Nanobody changes against a PIN domain-containing protein

The target, a PIN domain-containing protein from Alphaproteobacteria, presented a largely helical site where hydrophobic side chains lay among glutamates and exposed backbone groups. A nanobody had to cover the greasy parts without leaving polar atoms buried and unpaired. All structures and outcomes here were computed, and no binding was measured.

Target sequence: MRHLLLDTHAWAWSMTADIRLSATAIAAIEQAETVSISAISLFEIGQKVRFGKWPEMAPFLDQLIPLAKEQGGRLLEVSLETSLLAATLAWDHRDPFDRIIAATAITRGLQLISTDSGFAALAVMQKWPGLVW

Starting nanobody: EVQLVESGGGLVQAGGSLGLSCSASGLNKWANILGWYRQAPGKQREFVARITIAGIAEYADTVKGRFTISRDNAKNTVYLQMNSLKPEDTAVYYCSSYSPARGEYWGQGTLVTVSS

Here is the predicted structure of the unmutated complex.
Amino acid sequence: MRHLLLDTHAWAWSMTADIRLSATAIAAIEQAETVSISAISLFEIGQKVRFGKWPEMAPFLDQLIPLAKEQGGRLLEVSLETSLLAATLAWDHRDPFDRIIAATAITRGLQLISTDSGFAALAVMQKWPGLVW
Amino acid sequence: EVQLVESGGGLVQAGGSLGLSCSASGLNKWANILGWYRQAPGKQREFVARITIAGIAEYADTVKGRFTISRDNAKNTVYLQMNSLKPEDTAVYYCSSYSPARGEYWGQGTLVTVSS
């Protein structure tokens, strides 16, 4: 019954079997009806690799789309509505990638898998689908 | 349910090569690790190699440089190419699947015998 969105790090950790992806998060992902990944996560990984901030992901850049599909994930485009919502959310959080992720969760009705407790502040919003970690 | 079926075992002369394969079914492909372990007569089962869905491989020190693990995610198959085989490589080789949420699953094993 769960429909999940992975944040960028949760997805990267799933494909590399990184221990930072919690057992609770893995169990939720395995039980979910759908697991989605935002196109913005592709951009975030690529940009961070280019800037030298995520070198361990460099070998996988040209495989990101095939890997998401092989995992059975849904790759989601960033809609016009999502883009505008990300810009205007009444949330004191400055990271544009996280704002787009949060807006995607809201507009698509997806529970977010993330270790970043900053998303917990969105629970005051009626449309916030929830944070799982 | 996860099911793992190994194949490719047999008798080979020291210095030779042998390829093992493992067909997997029922896998969840999020954070799954596939691998190979082996158990020689009278010894504990020991780690040989493992590989993530992204292709990151780890090897036991005793096989580094001689063995190569690979996987084909589309076919749900993991492979172990064994080169420069030694008599001490003689063992039953087990395919494994691991996820922190589900634990570890094993195949029935395939016997590899390396004659001197």
């Amino acid at each position: 019954m769960r429909h999940l969105l992975l944040d960028t790090h949760a997805w990267a950790w799933s494909m590399t079997a990184d221990i930072r992806l919690s057992a609770t998060a893995i169990a939720a992902i395995e039980q979910a009806e759908t697991v989605s990944i935002s196109a913005i996560s592709l951009f975030e990984i690529g940009q961070k690799v280019r800037f030298g901030k995520w070198p361990e992901m460099a070998p996988f850049l040209d495989q990101l789309i095939p890997l998401a599909k092989e995992q059975g994930g849904r790759l989601l485009e960033v809609s016009l509505e999502t883009s505008l919502l990300a810009a205007t959310l009444a949330w004191d959080h400055r990271d544009p990638f996280d704002r787009i992720i949060a807006a995607t969760a809201i507009t698509r009705g997806l529970q977010l898998i993330s270790t970043d407790s900053g998303f917990a502040a969105l629970a005051v919003m009626q449309k916030w689908p929830g944070l799982v970690w | 349910e996860v099911q793992l079926v190994e194949s490719g075992g047999g008798l080979v002369q020291a210095g030779g090569s042998l390829g093992l394969s493992c067909s997997a079914s029922g896998l969840n492909k999020w954070a799954n690790i596939l691998g190979w372990y082996r158990q020689a007569p009278g010894k504990q089962r020991e780690f040989v190699a493992r590989i993530t869905i992204a292709g990151i491989a780890e090897y036991a020190d005793t096989v580094k440089g001689r063995f190569t693990i690979s996987r084909d995610n589309a076919k749900n198959t993991v492979y172990l190419q064994m080169n420069s085989l030694k008599p001490e490589d003689t063992a039953v080789y087990y395919c494994s699947s691991y996820s922190p949420a589900r634990g570890e699953y094993w195949g029935q094993g395939t016997l590899v015998t390396v004659s001197s």

Numbering is sequential along each chain rather than by an antibody scheme. Every change was made in the binder and compared with the working design, the best up to that point.

1. With p.Ala31Ile in CDR1, predicted affinity fell. Alanine had touched target Ile26 and made a backbone hydrogen bond with target Ser14. Isoleucine reached further, to target Leu21 and Ile29, but lost that bond, which suggested that extra hydrophobic contact was a poor trade here.

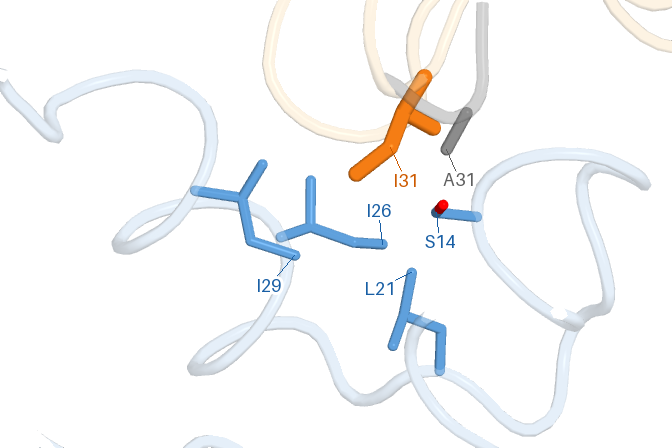
The p.Ala31Ile change beside target Ser14, Leu21, Ile26 and Ile29, with the old side chain gray, the new one orange and target residues blue. In every panel, a dashed line is a polar contact in that particular model; a bond that most other predictions lack is treated as absent in the text.

2. Combining p.Lys29Val in CDR1 with p.Ser99Asp in CDR3 scored far below the working design. Lysine had only grazed target Glu70 and Gln71, while serine had hydrogen-bonded to target Glu30. The variant could not be placed reliably. Repulsion between aspartate and that glutamate was a plausible cause, though neither change was tested alone.

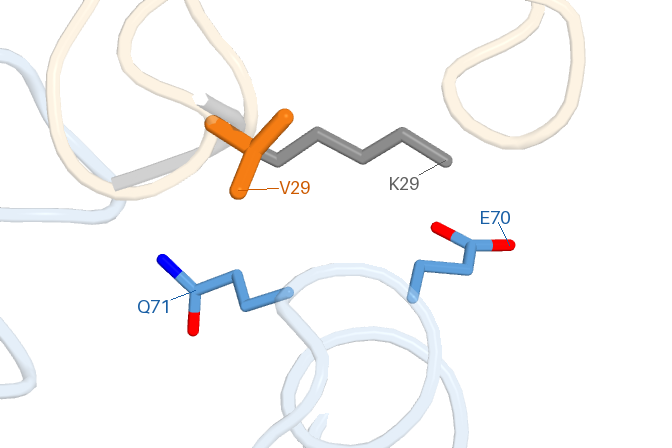
The p.Lys29Val change near target Glu70 and Gln71.

3. Predicted affinity also fell steeply with p.Ile53Val in CDR2 and p.Ser99Glu, and again no dependable pose emerged. Valine shortened a side chain that had rested on target Met15. That may have mattered, but the feature shared with the previous variant was an acid replacing the partner of target Glu30.

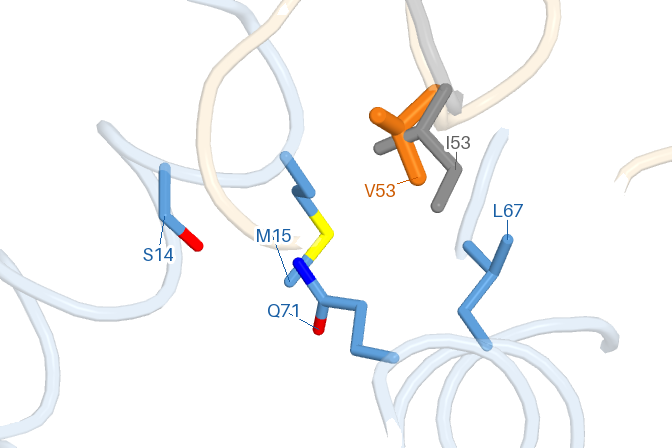
The p.Ile53Val change near target Ser14, Met15, Leu67 and Gln71.

4. The single change p.Trp30Tyr in CDR1 increased predicted affinity. Tryptophan had occupied a pocket lined by target Leu6, Ile29, Val35 and Ile37, bonding to the backbone of target Gln71. Tyrosine gave up Ile37 but kept most of the lining, touched target Ser14 and added a bond to the backbone of target Gly73. A ring tipped with a hydroxyl apparently suited this partly polar pocket, and it entered the working design.

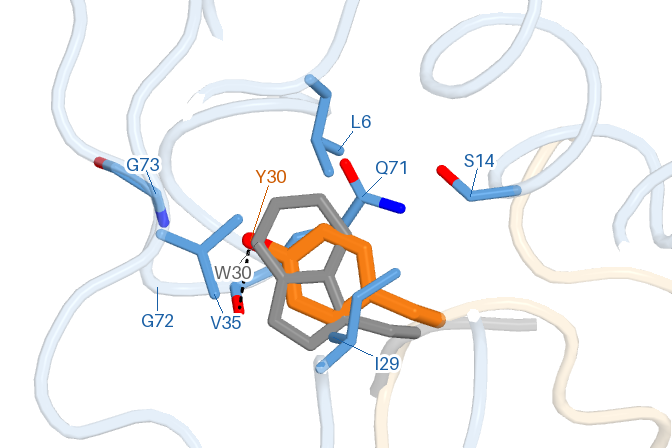
The p.Trp30Tyr change among target Leu6, Ser14, Ile29, Val35, Gln71, Gly72 and Gly73.

5. Together, p.Ala31Gly and p.Pro100Arg in CDR3 scored above the working design. Glycine kept the backbone bond with target Ser14 while dropping the contact with target Ile26. Proline had also leaned on Ile26, whereas arginine lay along target Ile19, Ser22 and Ala23 and bonded to the backbone of target Ile19 and Leu21. Binder Asn28 gained a bond to the Ile26 backbone. Arginine's long, donor-rich side chain looked well matched to exposed carbonyls, but the credit could not be divided. Both changes were retained.

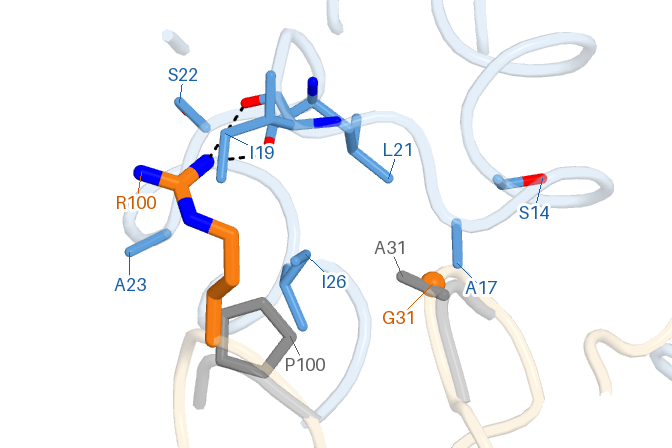
The p.Pro100Arg and p.Ala31Gly changes with target Ser14, Ala17, Ile19, Leu21, Ser22, Ala23 and Ile26.

6. Predicted affinity decreased with p.Ile56Phe in CDR2. Isoleucine had bridged target Thr16 and Phe60, but the ring touched only Phe60, and binder Arg100 lost contact with target Ser22. A branched aliphatic side chain seemed to fit this spot more closely.

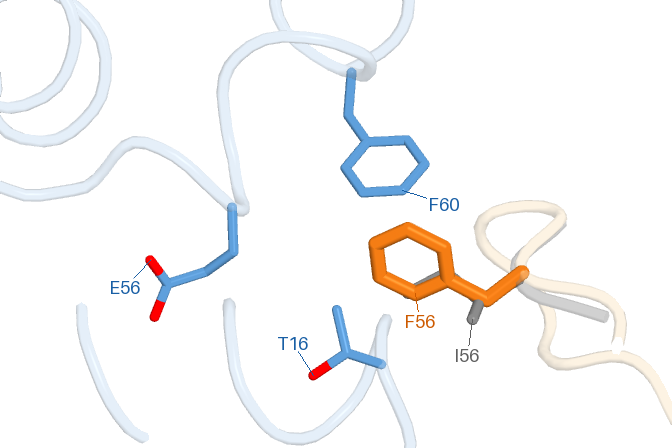
The p.Ile56Phe change near target Thr16, Glu56 and Phe60.

7. The pair p.Asn28Gln in CDR1 and p.Arg100Lys scored about level with the working design and was not adopted. Glutamine bonded to target Glu30 instead of the backbone of target Ile26. Lysine's packing shifted toward Ile26, but it preserved the bonds to the backbone of target Ile19 and Leu21, suggesting that either long cation could serve.

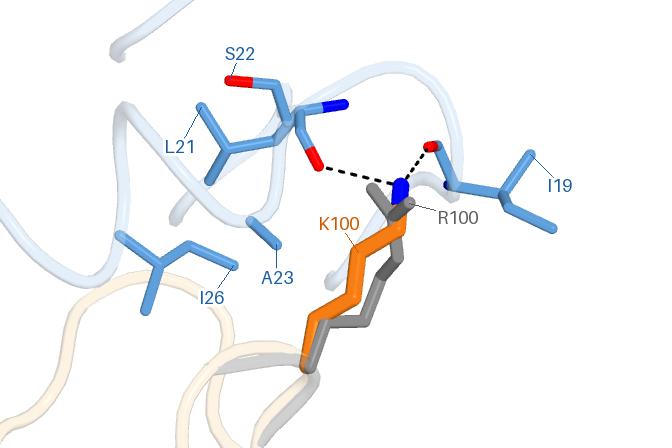
The p.Arg100Lys change beside target Ile19, Leu21, Ser22, Ala23 and Ile26.

8. With p.Ile53Phe and p.Ser99Asn, predicted affinity rose. Isoleucine had contacted target Met15 and Gln71. Phenylalanine extended that patch to target Leu67 and Glu70 and added a backbone bond with Met15. Asparagine settled against target Ile26, which serine by then only brushed. Fuller coverage by the ring was a reasonable explanation, although its effect was not isolated. Both changes joined the working design.

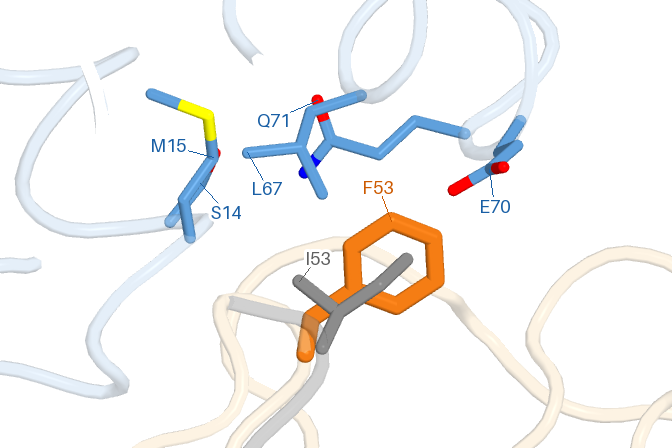
The p.Ile53Phe change among target Ser14, Met15, Leu67, Glu70 and Gln71.

9. The CDR1 changes p.Gly31Met and p.Ile33Leu scored below the working design. Leucine touched target Ala17 as isoleucine had. Methionine kept the bond with target Ser14 and gained packing that included target Leu21 and Ile26. However, binder Tyr30 lost its bonds to the backbone of target Gln71 and Gly73, and binder Asn28 its bond to Ile26. Filling this space may have displaced the loop.

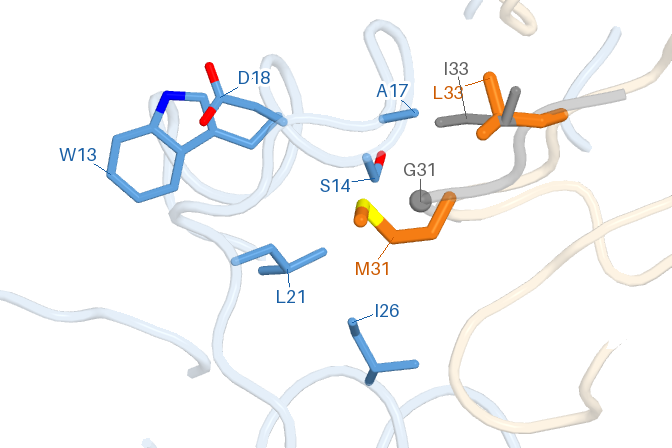
The p.Gly31Met and p.Ile33Leu changes with target Trp13, Ser14, Ala17, Asp18, Leu21 and Ile26.

10. A large fall in predicted affinity followed p.Tyr30Asn with p.Phe53Asn, and the binding pose became uncertain. The rings had filled the pocket at target Leu6 and Val35 and covered target Met15 and Leu67. Small polar amides probably could not replace that hydrophobic burial.

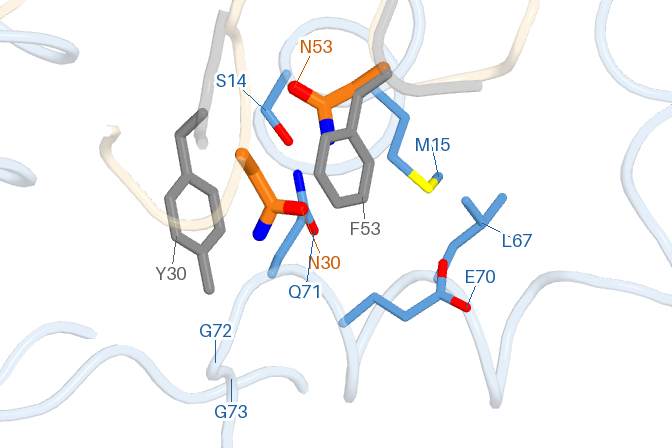
The p.Tyr30Asn and p.Phe53Asn changes, laid onto the earlier design's pose, with target Ser14, Met15, Leu67, Glu70, Gln71, Gly72 and Gly73.

11. On its own, p.Asn32Tyr in CDR1 decreased predicted affinity. Asparagine had made only glancing contact with target Ser14 and Ala17. Tyrosine bonded to target Glu30, as did binder Asn99, but binder Asn28 and Tyr30 lost their bonds to the backbone of target Ile26 and Gln71, respectively. The new bonds apparently did not compensate.

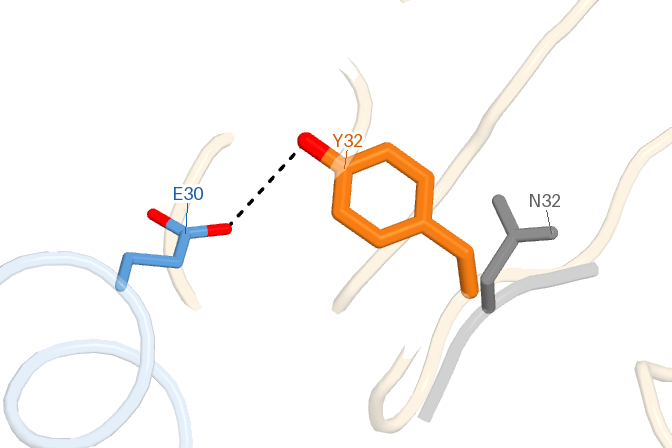
The p.Asn32Tyr change beside target Glu30.

12. Predicted affinity was essentially unchanged by p.Tyr30Trp with p.Thr52Asn in CDR2, so the working design stood. Tryptophan reached target Trp11 and Ile37 but lacked the bond to target Gly73. Asparagine traded threonine's contact with target Ala17 for a bond to the backbone of target Thr16. Since tyrosine had scored above tryptophan in isolation, the two changes may have offset each other.

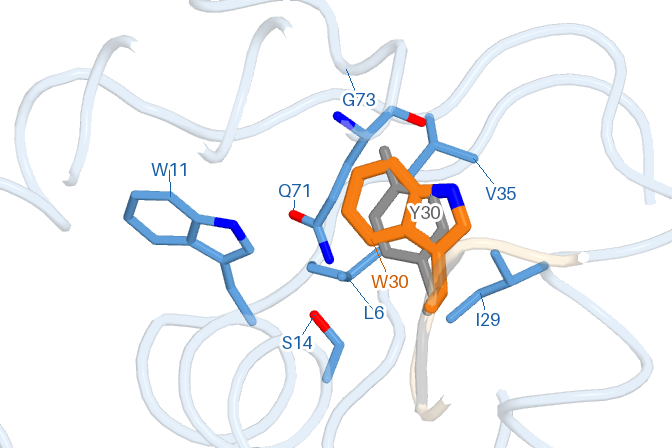
The p.Tyr30Trp change among target Leu6, Trp11, Ser14, Ile29, Val35, Gln71 and Gly73.

13. A variant carrying p.Lys29Asn and p.Gly31Leu scored about the same as the working design and was set aside. Asparagine lost lysine's bond to the backbone of target Glu70. Leucine exchanged the bond with target Ser14 for packing on target Ile26, Ile29 and Glu30, while binder Arg100 gained a bond to the backbone of target Asp18. Bulk at binder position 31 was thus tolerated here, though the contacts did not clearly explain why.

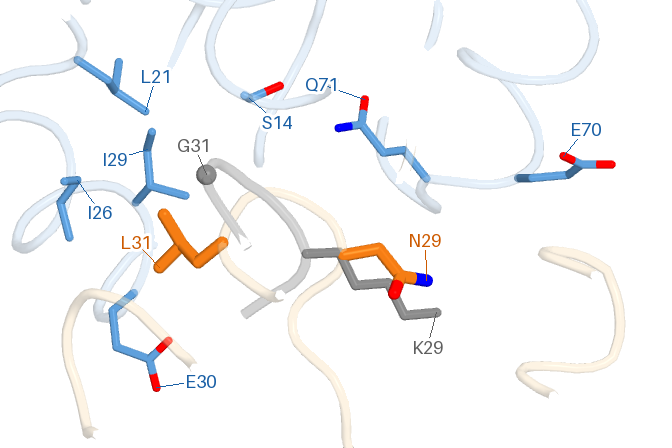
The p.Lys29Asn and p.Gly31Leu changes with target Ser14, Leu21, Ile26, Ile29, Glu30, Glu70 and Gln71.

14. Predicted affinity fell sharply with p.Asn28Ile and p.Tyr30Asn. Isoleucine made no lasting contact where asparagine had bonded to target Ile26. The new Asn30 touched only target Ile29, and neighbouring binder Lys29 lost its bond to target Glu70. Binder Phe53 was still present, so its ring evidently could not make up for this weakened CDR1.

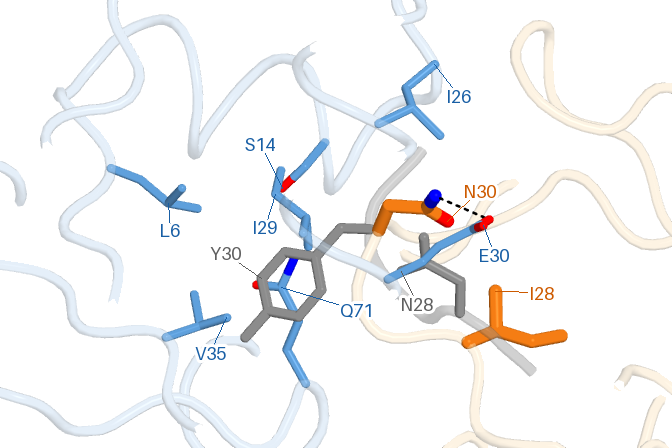
The p.Tyr30Asn and p.Asn28Ile changes with target Leu6, Ser14, Ile26, Ile29, Glu30, Val35 and Gln71.

15. Pairing p.Gly31Ser with p.Arg102Lys in CDR3 scored below the working design. Serine kept the bond with target Ser14 and touched target Ile26, and lysine preserved arginine's salt bridge with target Glu30. Binder Asn28 and Asn99 gained bonds to Glu30, but those from binder Asn28 and Tyr30 to the backbone of target Ile26 and Gln71 disappeared. Variant 13 had lost these too without a decline, so they were at most a partial explanation.

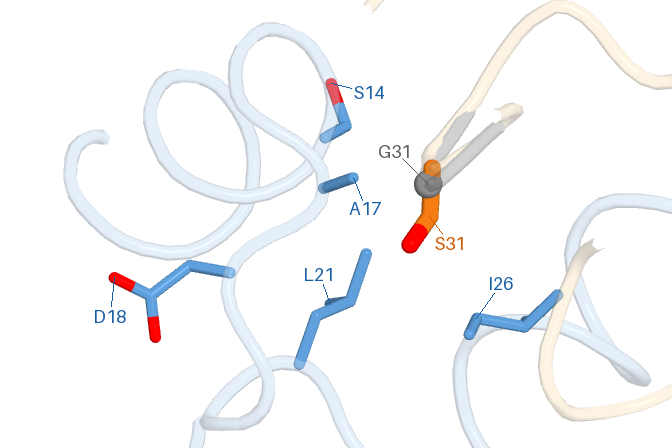
The p.Gly31Ser change near target Ser14, Ala17, Asp18, Leu21 and Ile26.

Variant 8 was the best overall, carrying p.Trp30Tyr, p.Ala31Gly, p.Ile53Phe, p.Ser99Asn and p.Pro100Arg. It scored far above the starting nanobody and had a confidently predicted interface.

Final nanobody: EVQLVESGGGLVQAGGSLGLSCSASGLNKYGNILGWYRQAPGKQREFVARITFAGIAEYADTVKGRFTISRDNAKNTVYLQMNSLKPEDTAVYYCSSYNRARGEYWGQGTLVTVSS

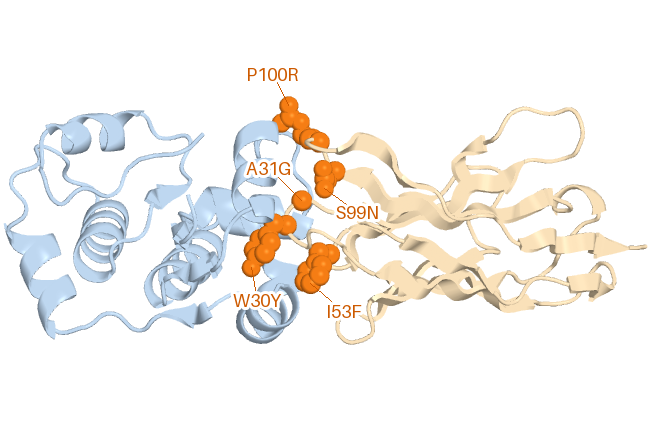
The final complex, with the target pale blue, the binder pale orange and side chains that differ from the start shown as orange spheres.

The predictions favored two aromatic anchors on the binder: tyrosine at 30, filling the pocket at target Leu6, Ile29 and Val35 and bonding to its backbone rim, and phenylalanine at 53, over target Met15 and Leu67. Around them they favored glycine at 31 against target Ser14, isoleucine at 56 between target Thr16 and Phe60, and arginine or lysine at 100 for the backbone of target Ile19 and Leu21. Target Glu30 was best met by arginine at binder 102, with a neutral polar residue at 99.

The steepest predicted losses came in paired changes that put an acid at binder 99 or asparagine at 30. Larger rings at 32 and 56 were also disfavored, and extra bulk at 31 never gave a predicted gain, even when it added contacts.